# Side-chain swaps in an antibody Fv against a sterol-binding domain protein

The target was a sterol-binding domain protein from Cytophagales, possibly a single domain of it: MTLQELTDNIRSRVANADSLDATAKLVTDQGVVFINAKQSPATVSNDDAPADCEMHVSVNDLEKMGTGDLNPMMAFMTGKLKVKGDMGVAMKLGQVMG

The starting antibody Fv had this sequence: VH: QVQLQESGPGLVKPSETLSLTCTVSGFSINDDNWHWVRQAPGKGLEWLGVIILFGRTYYNTPFTSRLTISVDTSKNQFSLKLSSVTAADTAVYYCARAEIETFDHWGQGTLVTVSS VL: EIVLTQSPDFQSVTPKEKVTITCRASQSVGSGLHWYQQKPDQSPKLLIKHVSTLASGIPSRFSGSGSGTDFTLTINSLEAEDAATYYCQQTNSLPFTFGQGTKLEIK

A model of the two together, with the target as the first chain:
Amino acid sequence: MTLQELTDNIRSRVANADSLDATAKLVTDQGVVFINAKQSPATVSNDDAPADCEMHVSVNDLEKMGTGDLNPMMAFMTGKLKVKGDMGVAMKLGQVMG
Amino acid sequence: QVQLQESGPGLVKPSETLSLTCTVSGFSINDDNWHWVRQAPGKGLEWLGVIILFGRTYYNTPFTSRLTISVDTSKNQFSLKLSSVTAADTAVYYCARAEIETFDHWGQGTLVTVSS
Amino acid sequence: EIVLTQSPDFQSVTPKEKVTITCRASQSVGSGLHWYQQKPDQSPKLLIKHVSTLASGIPSRFSGSGSGTDFTLTINSLEAEDAATYYCQQTNSLPFTFGQGTKLEIK
Repeated sequence: MTLQELTDNIRSRVANADSLDATAKLVTDQGVVFINAKQSPATVSNDDAPADCEMHVSVNDLEKMGTGDLNPMMAFMTGKLKVKGDMGVAMKLGQVMG
Repeated sequence: QVQLQESGPGLVKPSETLSLTCTVSGFSINDDNWHWVRQAPGKGLEWLGVIILFGRTYYNTPFTSRLTISVDTSKNQFSLKLSSVTAADTAVYYCARAEIETFDHWGQGTLVTVSS
Repeated sequence: EIVLTQSPDFQSVTPKEKVTITCRASQSVGSGLHWYQQKPDQSPKLLIKHVSTLASGIPSRFSGSGSGTDFTLTINSLEAEDAATYYCQQTNSLPFTFGQGTKLEIK
């Protein structure tokens, strides 16, 4: 999966979600996906900027977590997934993506 | 830049609890993975367990009843307690962090001897 | 639990020789196979990650190969400083496991 495919998937999933009243970014091996969910509909871009929550993960590993081929706890235990900032934002974003 | 340093008593009596602390510097302990690995004298490496965010832990099977790993975020430290020790628990104990599956940061190791 | 079996347990080697150490997994570990070097009284040092990728600062005389269950660490021209114990590790599944180690000594 490419960064653009991931970005398009995220954009479609957040389009119908309630506002998270936060910003989040995915910092990946292919670039950044920045989510501004302080408004409805949320905007999604590939520009890098400060966010309330950062999630550090490769695009491949994020795809594997989405398909169930990688357990999120295993990803944390191996350092494949790291979260900085507001953990509550990270959990809400995971629910929207899930 | 990330540095890990083990500390604690080097001698523990049989049946007591082995207790070690790993001090982390150069990086916040929050939201990362922190491992304990040991090595008996003249033997190989044995993975003990890990702690991650929200205090979630996973322990290697032989240790599930005796091992506790915990975090003190205010001191930027994580710790190991191993109860009911025997001579078989004599080892050098290492703390470590994984970066994308590999242990790229290790403490210097501390020898703990279990003896009467 | 995935068991990793290294071969040989011990090897006495001459400088400039090619050295091969093998690691066999009891089941497939995919690309989750890594190699560490440990010198006496030191912490383990990462050599090779994900089968074949050299860690930062590791000399090019070290290389890794293999797939599935069978993996190899190669030292193409051994130097005296390479006298150490070498461990393979798998991170494909919990618990993480190490091979029993291979000790290299210089003749």

The site centred on a largely hydrophobic helical patch of the target (M74, F76, M77 and T78), followed by a loop bearing K80 and a strand bearing K82. In the starting model, CDR-H2 covered target M73, F76, M77, M87 and M91, while CDR-L3 lay against M74 and T78. Heavy-chain D32 and E99 formed salt bridges with target K82, and heavy-chain E101 with target K80.

Residues are numbered sequentially along each chain. All structures and outcomes were computed, so experiments might show different effects on binding.

## 1. Heavy-chain E101D

Heavy-chain E101D was predicted to be strongly deleterious relative to the starting design. This CDR-H3 glutamate had paired with target K80, rested against T78 and shared a backbone hydrogen bond with it. Aspartate keeps the charge but is a methylene shorter, so it may have fallen short of the lysine. The variant could not be placed reliably enough to check this.

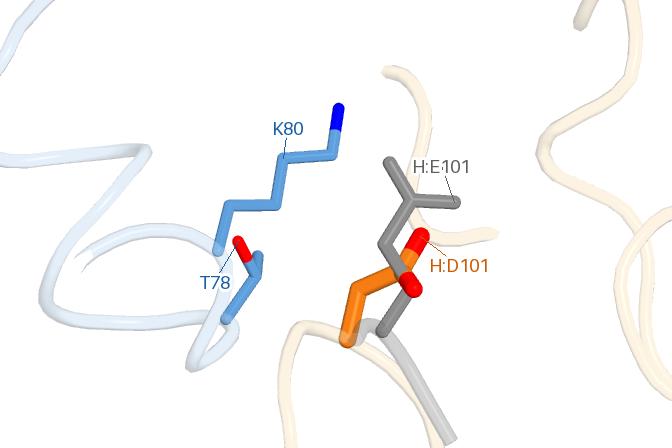
Heavy-chain E101D laid onto the earlier pose, with the old side chain in gray, the new one in orange, and target T78 and K80 in blue. Here and below, any dashes link polar atoms that lie close in one sampled model; the text follows the consensus of the predictions, so the two can differ.

## 2. Heavy-chain L53T + light-chain T91S

Heavy-chain L53T + light-chain T91S was expected to hurt. The CDR-H2 leucine had leaned on target F76 and M87, whereas the CDR-L3 threonine only grazed M74. A smaller, more polar residue might have covered that hydrophobic surface less well, but the variant's pose was uncertain and the swaps could not be separated.

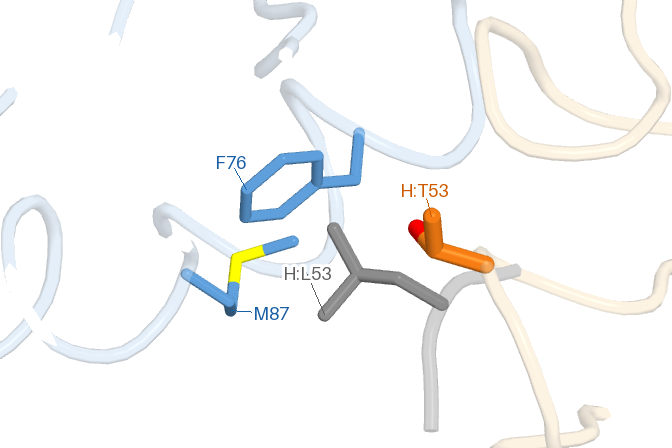
Heavy-chain L53T laid onto the earlier pose, beside target F76 and M87.

## 3. Heavy-chain E101D + light-chain T91S

Combining heavy-chain E101D + light-chain T91S was predicted to be severely damaging. No trustworthy binding geometry emerged. A weakened salt bridge to target K80 was again plausible, and since E101D alone had fared similarly, little could be learned about the serine.

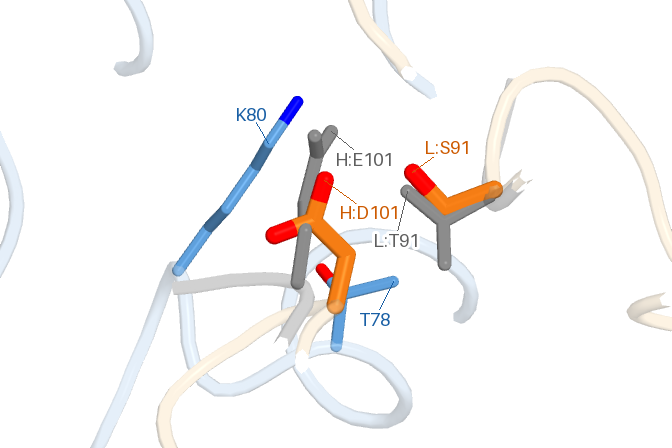
Heavy-chain E101D + light-chain T91S superimposed on the earlier pose, with target T78 and K80.

## 4. Heavy-chain A98N + F103L

Heavy-chain A98N + F103L, both in CDR-H3, was predicted to be roughly neutral and was not kept. The alanine had sat against target T78, while the larger, polar asparagine only brushed M77, T78 and G79. Position 103 made no lasting contact with either side chain.

A hydrogen bond to the target M77 backbone passed from heavy-chain H35 to N33, and light-chain T91 gained a backbone hydrogen bond to target K80. Such gains may have offset the packing that was lost.

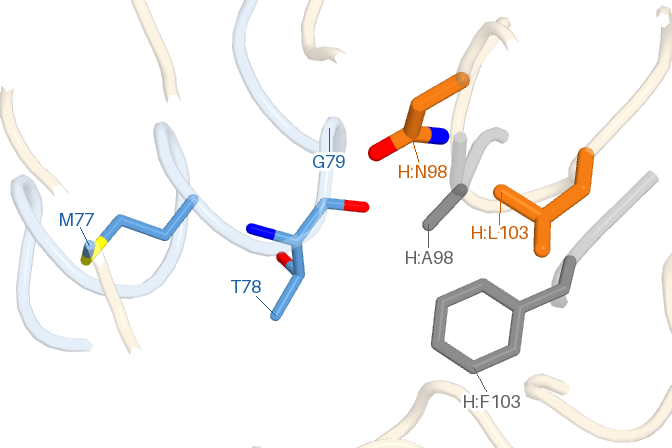
Heavy-chain A98N + F103L, shown with target M77, T78 and G79.

## 5. Light-chain A55V

The light-chain A55V swap was expected to hurt, leaving the starting design as the running best. This CDR-L2 alanine had no persistent contact with the target, and the variant's placement was unreliable. The contacts therefore did not explain the result.

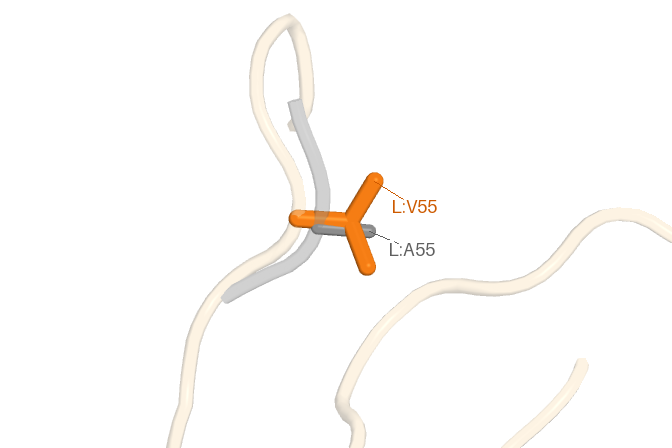
Light-chain A55V laid onto the earlier pose, with no target residue near enough to draw.

## 6. Heavy-chain I52A + I100G

Heavy-chain I52A + I100G was predicted to be beneficial and became the running best. In CDR-H2, I52 had touched target M73, F76 and M77, of which alanine retained M77. In CDR-H3, glycine gave up the backbone hydrogen bond to target T78 and only skimmed T78 and G79.

Heavy-chain N33 replaced H35 in bonding to the target M77 backbone, heavy-chain R56 reached M77, and heavy-chain E101 came near the like-charged target D61. Removing branched side chains may have let the loops settle differently around the helix, although neither swap could be credited alone.

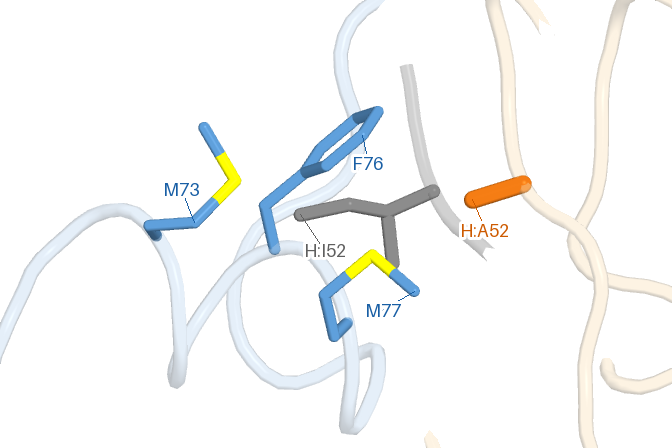
Heavy-chain I52A beside target M73, F76 and M77.

## 7. Heavy-chain R56F

Heavy-chain R56F was expected to help, and it was carried forward. Both residues at this CDR-H2 position lay against target M73 and M77, so the difference probably came from the quality of the contact. An aromatic ring suits polarizable methionine side chains and avoids the cost of holding a charge against a nonpolar surface.

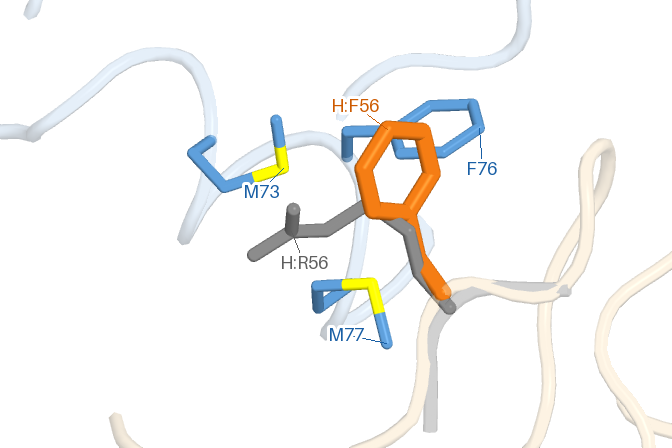
Heavy-chain R56F with target M73, F76 and M77.

## 8. Heavy-chain L53T + E101D

Against the new running best, heavy-chain L53T + E101D was predicted to be deleterious. Threonine kept the leucine's faint contact with target F76 and V83. Aspartate lost the salt bridge and packing with target K80, and light-chain T91 lost its backbone hydrogen bond to that lysine.

Heavy-chain F54 and F56 gained contact with target V83 and F76, respectively, but this apparently did not compensate for releasing K80.

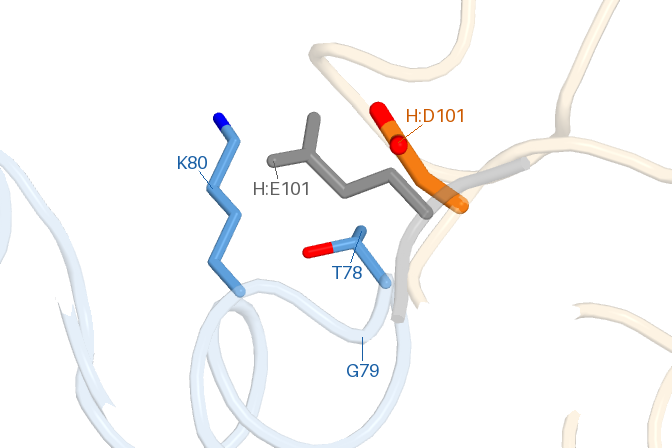
Heavy-chain E101D near target T78, G79 and K80.

## 9. Heavy-chain D31R + G100A

Heavy-chain D31R + G100A was expected to hurt badly. In CDR-H1, D31 had made a backbone hydrogen bond to target K82, while G100 lay lightly against target T78 and G79. Arginine could have been repelled by the target's lysines, and alanine could have crowded or stiffened CDR-H3. Without a dependable pose, both explanations remained conjecture.

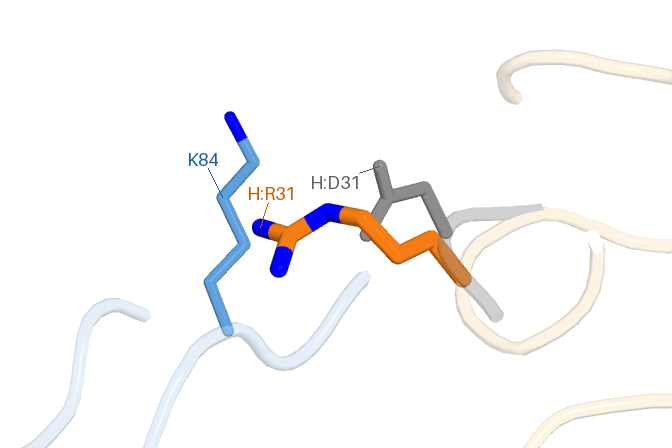
Heavy-chain D31R superimposed on the earlier pose, with target K84.

## 10. Heavy-chain E101D + light-chain T91S

On the current running best, heavy-chain E101D + light-chain T91S was again predicted to be highly damaging. Aspartate lost the salt bridge to target K80 and merely grazed T78 and G79. Serine lacked the backbone hydrogen bond that threonine had made to K80. Both chains thus loosened their modelled hold on the same lysine, which probably outweighed any relief of repulsion from target D61.

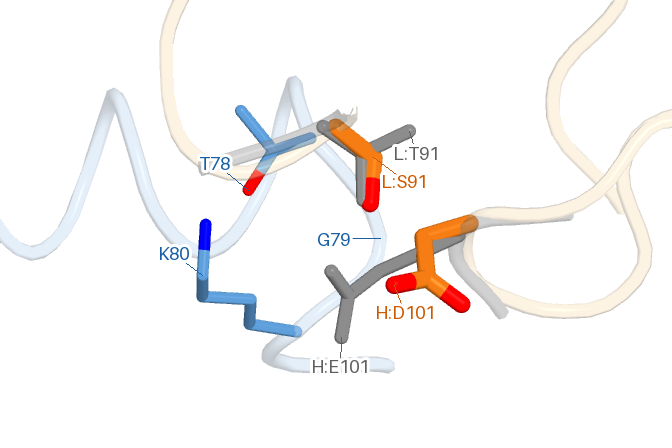
Heavy-chain E101D + light-chain T91S beside target T78, G79 and K80.

## 11. Heavy-chain A52L

A strongly deleterious effect was predicted for heavy-chain A52L. Alanine had contacted target F76 and M77 in the running best, and leucine added M73, but the pose shifted. Despite new packing elsewhere, CDR-H1 lost its polar links: D31 and D32 to target K82, and N33 to the target F76 backbone. Bulk here seemed to displace the antibody, consistent with the earlier gain when isoleucine was removed.

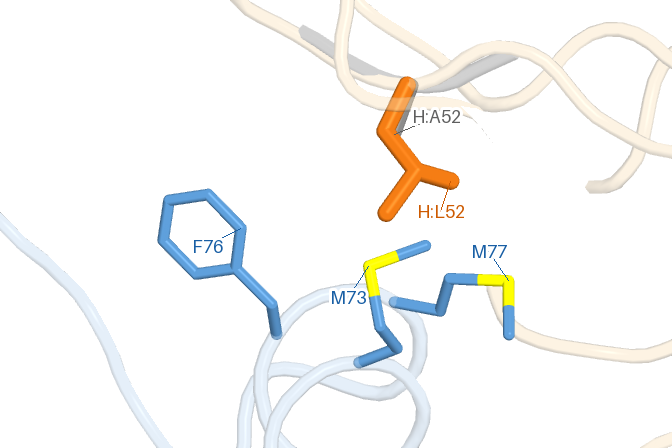
Heavy-chain A52L with target M73, F76 and M77, the old binder laid onto the new pose.

## 12. Light-chain N92D

Light-chain N92D was predicted to be tolerated, with no clear gain, and was not retained. Both residues at this CDR-L3 position made a backbone hydrogen bond to target K80. The added carboxylate formed no salt bridge, which may be why its charge mattered little.

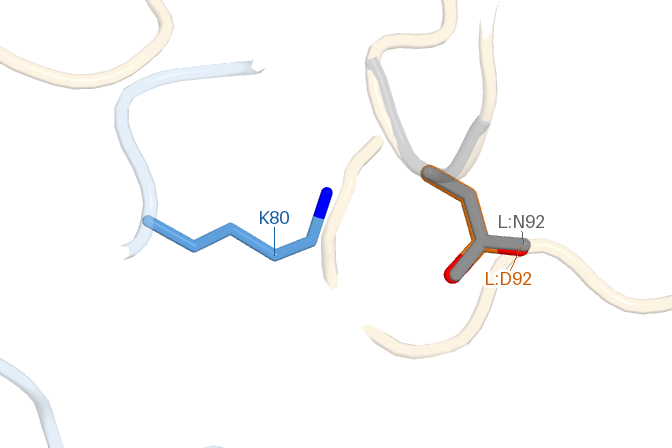
Light-chain N92D next to target K80.

## 13. Heavy-chain D31N + D32Q

Heavy-chain D31N + D32Q was expected to hurt greatly. D31 had provided a backbone hydrogen bond to target K82 and D32 a salt bridge, but neither amide stayed in contact with the target. Polarity alone appeared insufficient to replace negative charge in this part of CDR-H1, though each swap's share was unresolved.

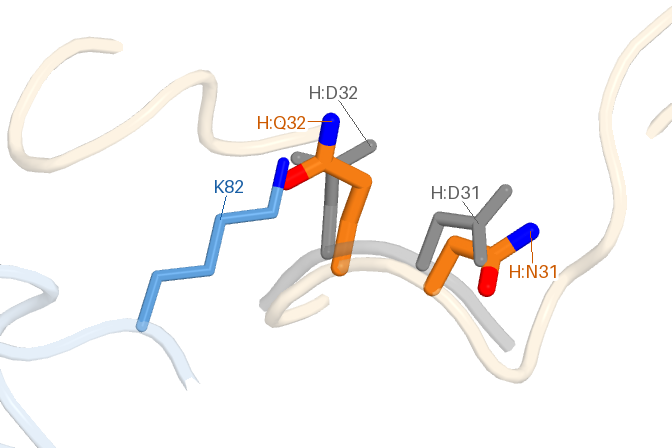
Heavy-chain D31N + D32Q, shown with target K82.

## 14. Heavy-chain Y58L + E101D

The heavy-chain Y58L + E101D variant was predicted to be severely damaging. The CDR-H2 tyrosine had made only glancing contact with target M74 and M77, whereas the glutamate had paired with K80. The complex could not be modelled with confidence. Earlier variants made the shortened acid the likelier cause, without excluding a cost from losing the ring.

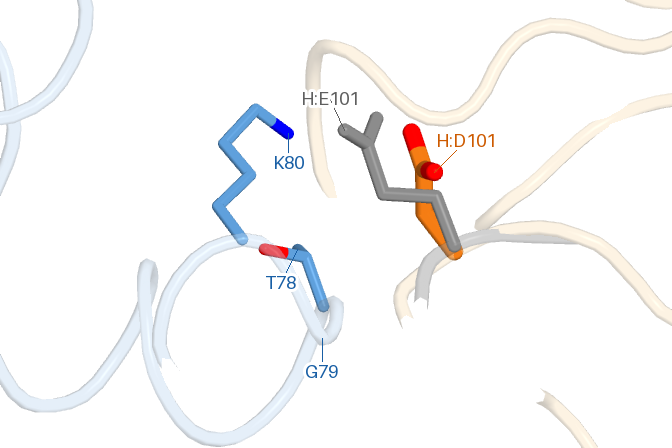
Heavy-chain E101D laid onto the earlier pose, near target T78, G79 and K80.

## 15. Heavy-chain L53T + light-chain G32D

Heavy-chain L53T + light-chain G32D was predicted to be advantageous, and both swaps were kept. Where the CDR-L1 glycine had made no stable contact, aspartate formed a salt bridge with target K80. Threonine, like leucine, only brushed target F76 and V83. Heavy-chain F54 gained packing against both, and heavy-chain F56 exchanged target M73 for F76. Hydrogen bonds from heavy-chain N33 and light-chain N92 were lost.

The new salt bridge was a plausible source of the gain, since L53T had previously appeared only in losing pairs. Neither swap was tested alone, however, and the aromatic repacking may also have contributed.

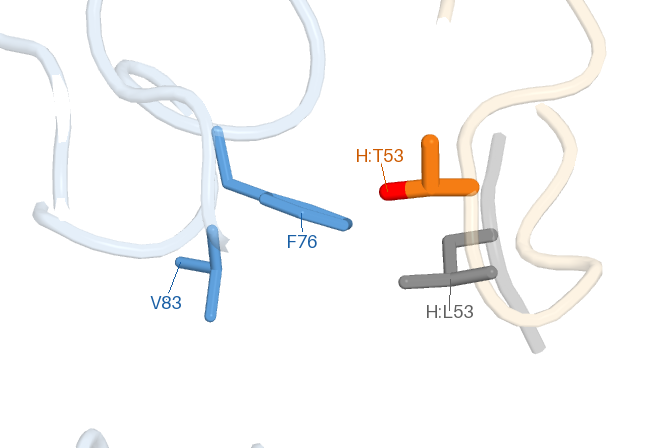
Heavy-chain L53T beside target F76 and V83.

## The final design and the target's preferences

The best design overall was variant 15: VH: QVQLQESGPGLVKPSETLSLTCTVSGFSINDDNWHWVRQAPGKGLEWLGVIATFGFTYYNTPFTSRLTISVDTSKNQFSLKLSSVTAADTAVYYCARAEGETFDHWGQGTLVTVSS VL: EIVLTQSPDFQSVTPKEKVTITCRASQSVGSDLHWYQQKPDQSPKLLIKHVSTLASGIPSRFSGSGSGTDFTLTINSLEAEDAATYYCQQTNSLPFTFGQGTKLEIK

It carried heavy-chain I52A + L53T + R56F + I100G and light-chain G32D. It was predicted to be far better than the starting design, with a confidently modelled interface.

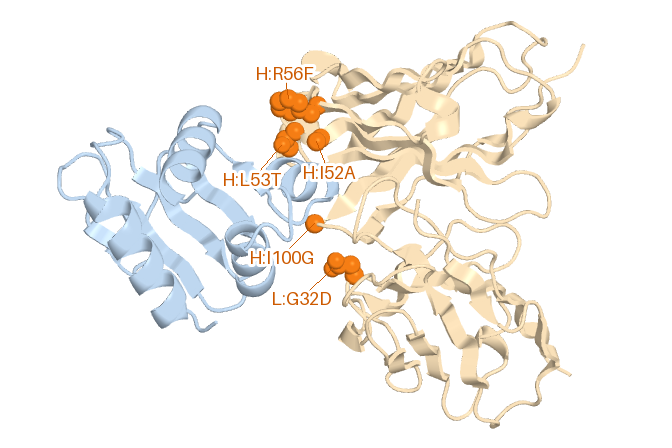
The final complex, with the target in pale blue, the binder in pale orange, and side chains that differ from the start as orange spheres.

The predictions favored a hydrophobic centre flanked by acids. Heavy-chain F54 and F56 together covered target F76, M77, V83 and M87, with phenylalanine preferred to arginine at 56 and a small side chain preferred at neighbouring 52. Nonpolar light-chain L94 and F96 covered target M74, M77 and T78. Target K80 was best served by a full-length glutamate at heavy-chain 101, alongside light-chain D32 and the backbone bond from light-chain T91. Target K82 paired with the acid at heavy-chain 32.

The models argued most directly against shortening heavy-chain E101 or enlarging heavy-chain A52 to leucine. On the evidence of paired swaps, they also discouraged neutralizing the CDR-H1 aspartates, or combining a positive charge at heavy-chain 31 with the loss of glycine at 100.